# Reading the interface between an antibody and CopZ, swap by swap

The surface this antibody covered on CopZ, a copper chaperone from Megasphaera, ran from the face of a helix, across a neighboring strand, to a loop beside a pair of cysteines. It offered exposed leucine, valine and alanine side chains, stretches of accessible backbone, and charged residues along one edge.

The target sequence: MGFFSNLFHHDDVSGTKKYVSISGMVCQNCVNHATQALEAVPGVKKAKVNLMRGEAEVIVDDSVKDEDLLKAVVNAGYAATDISLHPKK

The starting antibody Fv: VH: QVQLVQSGAEVKKPGASVKVSCKASGYTSKIAFVHWVRQAPGQGLEWMGYIYPYLGLTKYNEKFRGKATMTSDTSASTAYMELSSLRSDDTAVYYCARLADSTASFAYWGQGTTVTVSS VL: DIVMTQSPSTLSASVGDRVTITCKASQDITNGRAWYQQKPGKAPKLLISDATTLQSGVPSRFSGSGSGTEFTLTISSLQPDDFATYFCQQTYGLESTFGQGTKLEIK

Every structure and outcome here was predicted by a model, and none has been tested in the lab. Each candidate carried one or two swaps and was compared with the template, the best design up to that point. Binder residues are marked VH or VL, and numbering is sequential along each chain.

## VH A104->S / VL L94->Y

With VH A104->S / VL L94->Y, the modelled interface deteriorated sharply. VL L94 had rested against target G77, Y78 and A79 and formed a backbone hydrogen bond with G77, while VH A104 had only grazed target G24. After the swaps, the model could not place the antibody reliably. The leucine's larger role made its replacement the likelier cause, though the pair did not separate the two.

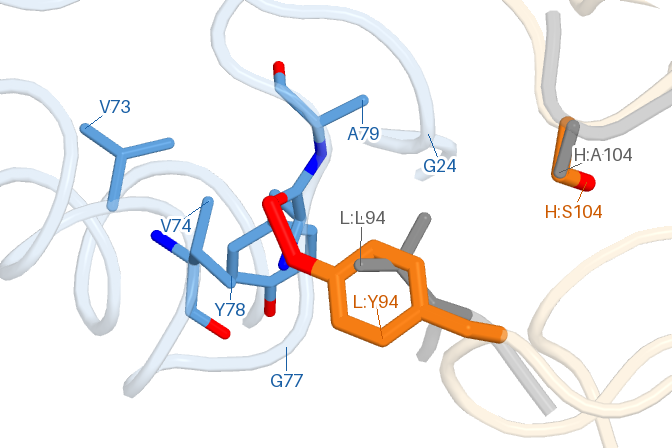
VL L94->Y and VH A104->S near target G24, G77, Y78 and A79, with old side chains gray, new ones orange and target residues blue. These views use one predicted model apiece and draw its polar contacts as dashes; the text follows the consensus of the predictions, so the two can differ.

## VH S29->E

VH S29->E was predicted to be neutral and was not kept. Serine and glutamate alike merely brushed target T81, so the added charge in CDR-H1 apparently had little to act on. Packing between VL N31 and target V26 disappeared at no evident cost.

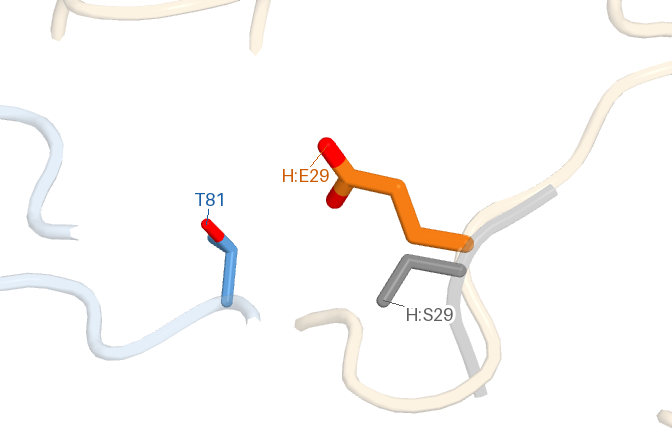
VH S29->E beside target T81.

## VH T103->N

VH T103->N was computed to be favorable, and this candidate became the template. Both residues made only glancing contact with target S23, so the local contacts did not explain the gain. Elsewhere, VL I29 settled against target V26 and VL Y92 against V26 and C30, while VH D101 lost its backbone hydrogen bond to target S23. This CDR-H3 swap may have acted indirectly, by adjusting how VL met the cysteine loop.

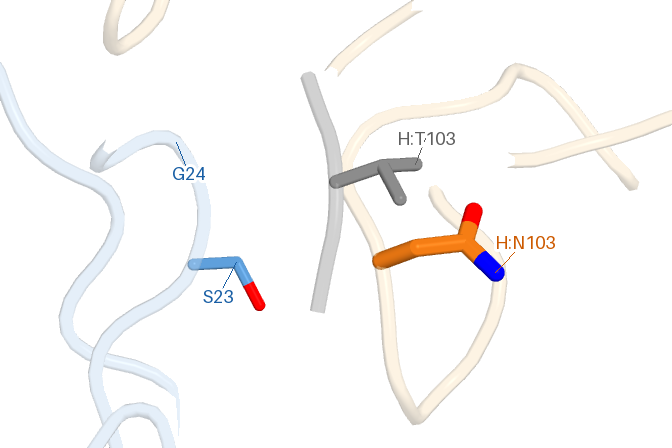
VH T103->N near target S23 and G24.

## VH I31->L

The modelled interface improved greatly with VH I31->L, which was carried forward. Isoleucine had lain against target T81 and D82 on the strand. Leucine kept both and also reached target L70 on the helix. The two side chains are isomers, but leucine branches farther from the backbone, which probably let it bridge strand and helix with a hydrophobic contact.

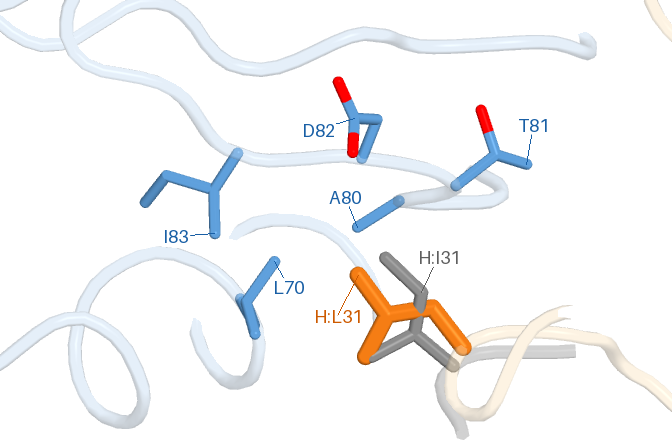
VH I31->L among target L70, T81 and D82.

## VH L55->F

VH L55->F made the antibody much less likely to bind, by the model. In CDR-H2, phenylalanine met the same target residues as leucine had: E67, L70 and K71. The contacts alone gave no explanation, although a rigid ring may fit this part of the helix less well than a branched side chain.

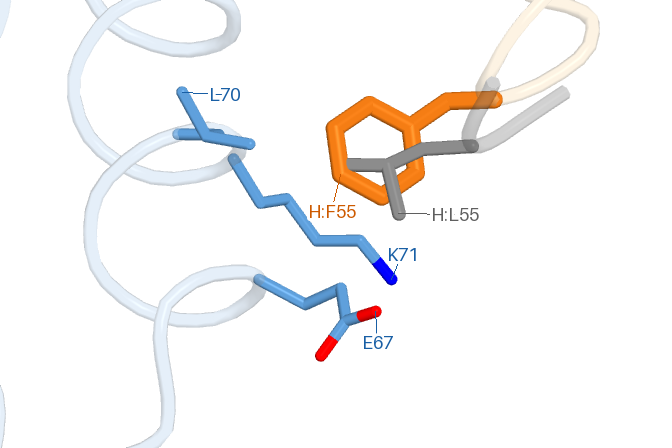
VH L55->F against target E67, L70 and K71.

## VL Y92->L

VL Y92->L left the modelled interface about as good as before, and the template stood. Tyrosine had covered target V26, C27 and C30, whereas leucine only skimmed G24, V26 and C30. That so much packing could go unmissed suggested that the ring contributed little on balance.

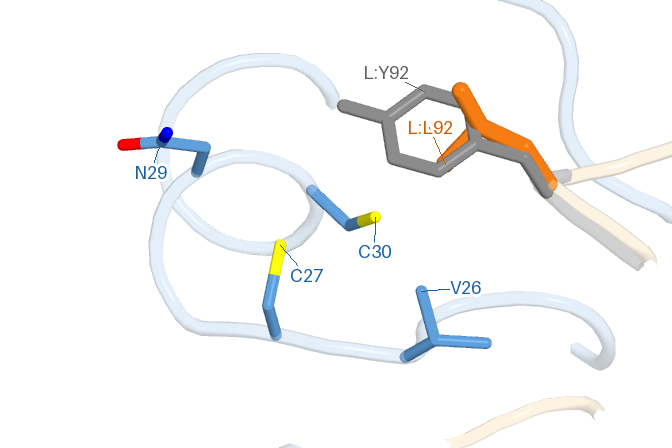
VL Y92->L beside target V26, C27 and C30.

## VH Y54->K / VL G93->H

Together, VH Y54->K / VL G93->H were predicted to be strongly deleterious. VH Y54 had leaned on target E67 and L70 and hydrogen-bonded to E67. Lysine, despite its complementary charge, left that glutamate and bonded to the backbone of target T81. VL H93 touched target Y78 but lacked the glycine's backbone hydrogen bond to target G24. Either swap could have done the damage.

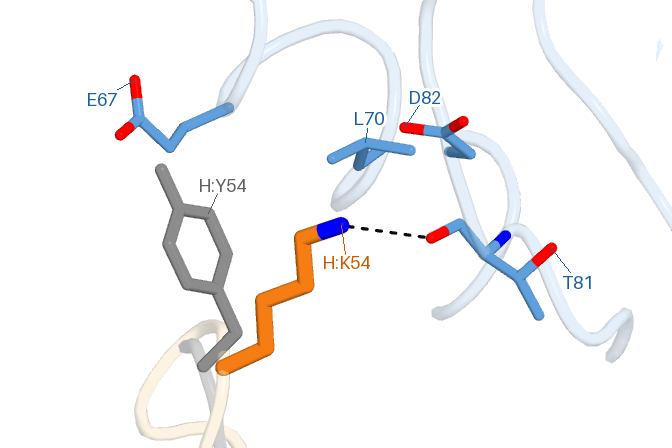
VH Y54->K with target E67, L70, T81 and D82.

## VL G93->I

On its own, VL G93->I was computed to be unfavorable. The backbone hydrogen bond to target G24 gave way to packing against G77, and VL I29, N31 and Y92 all lost their packing on target V26. New hydrogen bonds from VH D101 and VL N31 did not make up the difference. A bulky side chain may have disturbed a CDR-L3 shape that glycine allowed.

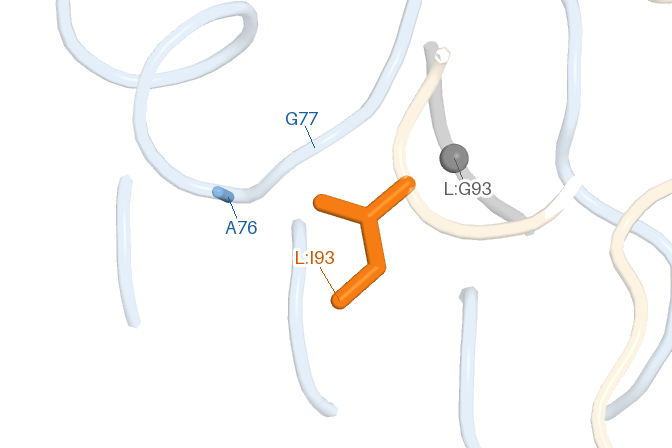
VL G93->I near target A76 and G77, with the old binder laid onto the new pose.

## VH Y54->F

By the model, VH Y54->F was about as likely to bind as the template, which kept its tyrosine. Removing the hydroxyl removed the hydrogen bond to target E67, but the ring still lay against E67 and L70. The hydrogen bond therefore seemed dispensable.

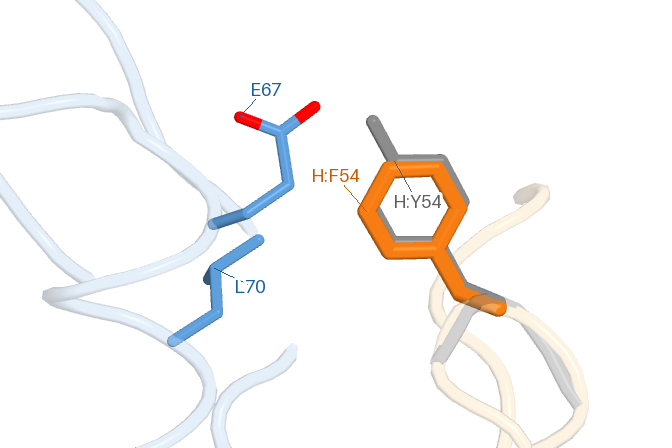
VH Y54->F beside target E67 and L70.

## VH F33->I / VL G32->V

The pair VH F33->I / VL G32->V was computed to be highly unfavorable. VH F33 had covered target V74 and A79 at the hydrophobic center of the site, where the shorter isoleucine made no lasting contact. VL position 32 stayed marginal, brushing target G24 instead of V26, but VL I29 and N31 lost their packing on V26. Losing the ring was a plausible cause, though the valine could also have contributed.

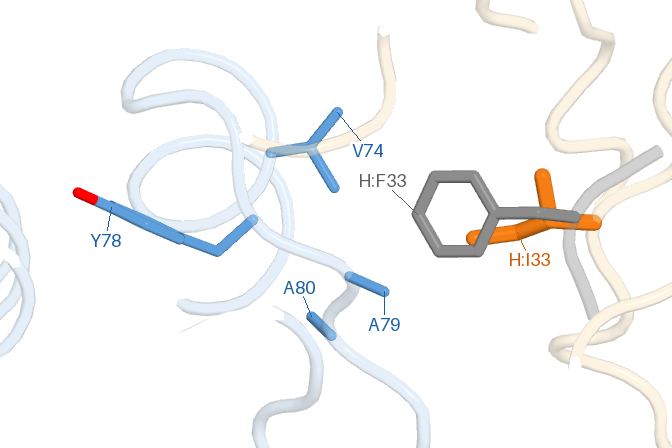
VH F33->I near target V74 and A79.

## VH A104->L / VL T30->S

VH A104->L / VL T30->S was predicted to be beneficial, and both swaps entered the template. VH L104 packed against target S23 and G24, which alanine had scarcely reached. VL S30 hydrogen-bonded to the backbone of target V26, where threonine had had no stable partner. VL L94 also gained contact with target V74, while VL I29 and N31 let go of V26 and VL G93 lost its bond to G24. Since each swap added a contact, neither could take the credit alone.

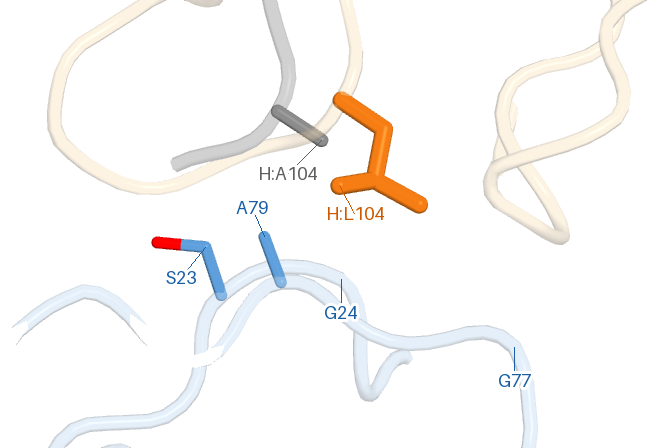
VH A104->L with target S23, G24, G77 and A79.

## VL L94->S

After VL L94->S, the antibody was far less likely to bind, by the model. Leucine had nestled among target V74, G77, Y78 and A79, with its backbone bonded to G77. With serine, no dependable binding arrangement emerged. Serine has the same backbone groups, so the result pointed to the hydrophobic side chain as an anchor. The earlier candidate with tyrosine here was consistent with a need for the right shape as well.

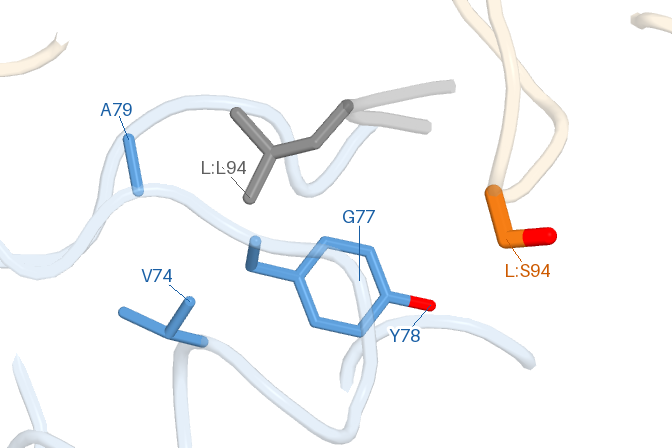
VL L94->S near target V74, G77, Y78 and A79, with the variant laid onto the earlier design's pose.

## VH Y50->N / VH Y52->R

The modelled interface deteriorated severely with VH Y50->N / VH Y52->R. Both tyrosines had pressed on target V74, and VH Y52 had hydrogen-bonded to the backbone of target A80. The antibody now docked differently. VH N50 had no consistent partner, while VH R52 formed a salt bridge with target E39 and bonded to the backbone of E39, V44 and K45. These polar contacts were apparently a poor substitute for aromatic cover over V74.

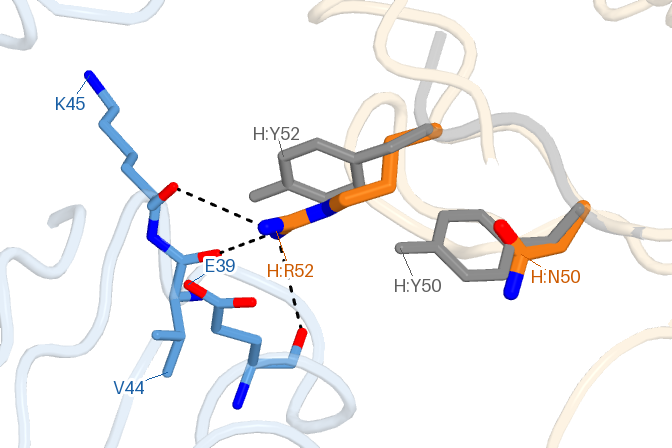
VH Y52->R and VH Y50->N with target E39, V44 and K45, the old binder laid onto the new pose.

## VH L55->H

VH L55->H was predicted to be highly deleterious. Histidine stayed against target E67 and K71 but lost L70, the fully hydrophobic member of leucine's partners. The antibody shifted, and VH Y50, Y54 and D101 each lost an interaction. A polar ring seemed ill suited to a spot formed by a leucine and the carbon stems of two charged residues.

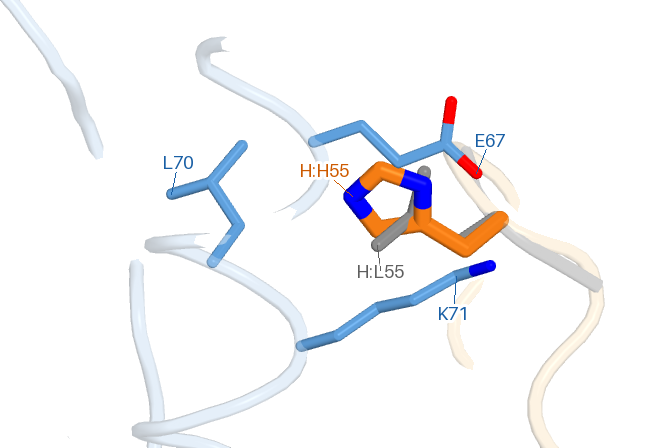
VH L55->H beside target E67, L70 and K71.

## VH L31->Y / VL E95->D

The candidate with VH L31->Y / VL E95->D was computed to be neutral and was set aside. VH Y31 kept the contacts with target L70, T81 and D82, suggesting room for a larger side chain. Neither acid at VL position 95 engaged the target steadily. Backbone hydrogen bonding to target S23 passed from VH D101 to VH S102 and N103, and VH Y54 lost its bond to target E67.

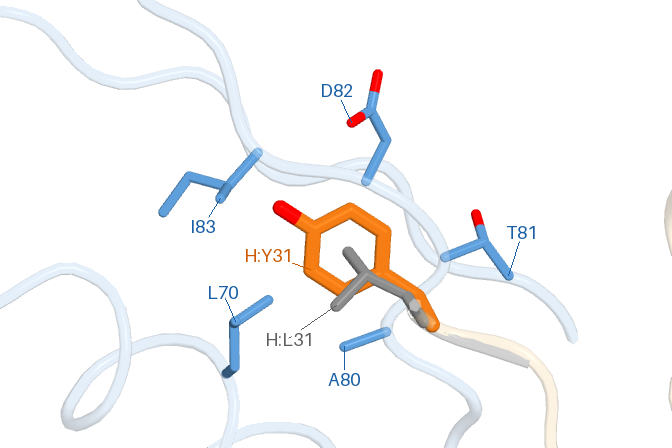
VH L31->Y among target L70, T81 and D82.

## VH L55->F on the updated template

Repeated on the template carrying VH L104 and VL S30, VH L55->F was again computed to be very unfavorable. The ring still touched target E67, L70 and K71, but this time its neighbors suffered: VH Y50 left target V74, VH L57 left K71, and VH Y54 lost its hydrogen bond to E67. Together with the histidine result, this suggested that rings fit poorly here, whether polar or not.

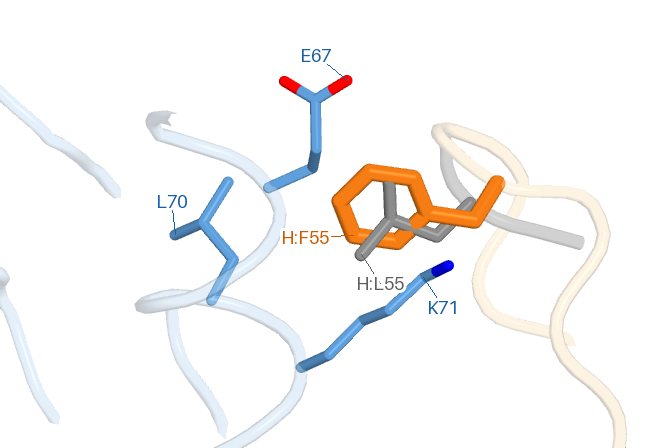
VH L55->F with target E67, L70 and K71.

## The best design and what CopZ asked of it

The best design combined VH I31->L / VH T103->N / VH A104->L / VL T30->S. By the model, it was much more likely to bind than the start, and its interface was predicted with confidence.

Its sequence: VH: QVQLVQSGAEVKKPGASVKVSCKASGYTSKLAFVHWVRQAPGQGLEWMGYIYPYLGLTKYNEKFRGKATMTSDTSASTAYMELSSLRSDDTAVYYCARLADSNLSFAYWGQGTTVTVSS VL: DIVMTQSPSTLSASVGDRVTITCKASQDISNGRAWYQQKPGKAPKLLISDATTLQSGVPSRFSGSGSGTEFTLTISSLQPDDFATYFCQQTYGLESTFGQGTKLEIK

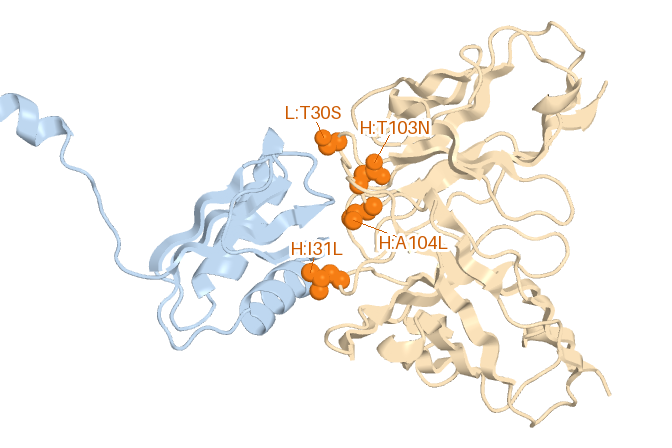
The whole final complex, with the target pale blue, the binder pale orange and side chains that differ from the start as orange spheres.

The predictions favored hydrophobic cover over target L70, V74 and A79. The clearest requirements were leucines at VL 94 and VH 55. Aromatic residues at VH 33, 50 and 52 surrounded target V74, though the evidence for them came from paired swaps. VH 31 did best with a side chain that reached target L70, either leucine or tyrosine, and VH 54 accepted tyrosine or phenylalanine.

Toward the cysteine loop, the model preferred asparagine at VH 103, glycine at VL 93, and leucine at VH 104 together with serine at VL 30. VH 29, VL 92 and VL 95 tolerated the swaps tried. The predictions argued against rings at VH 55, bulk at VL 93, a small polar residue at VL 94, and trading the central aromatics for shorter or charged side chains.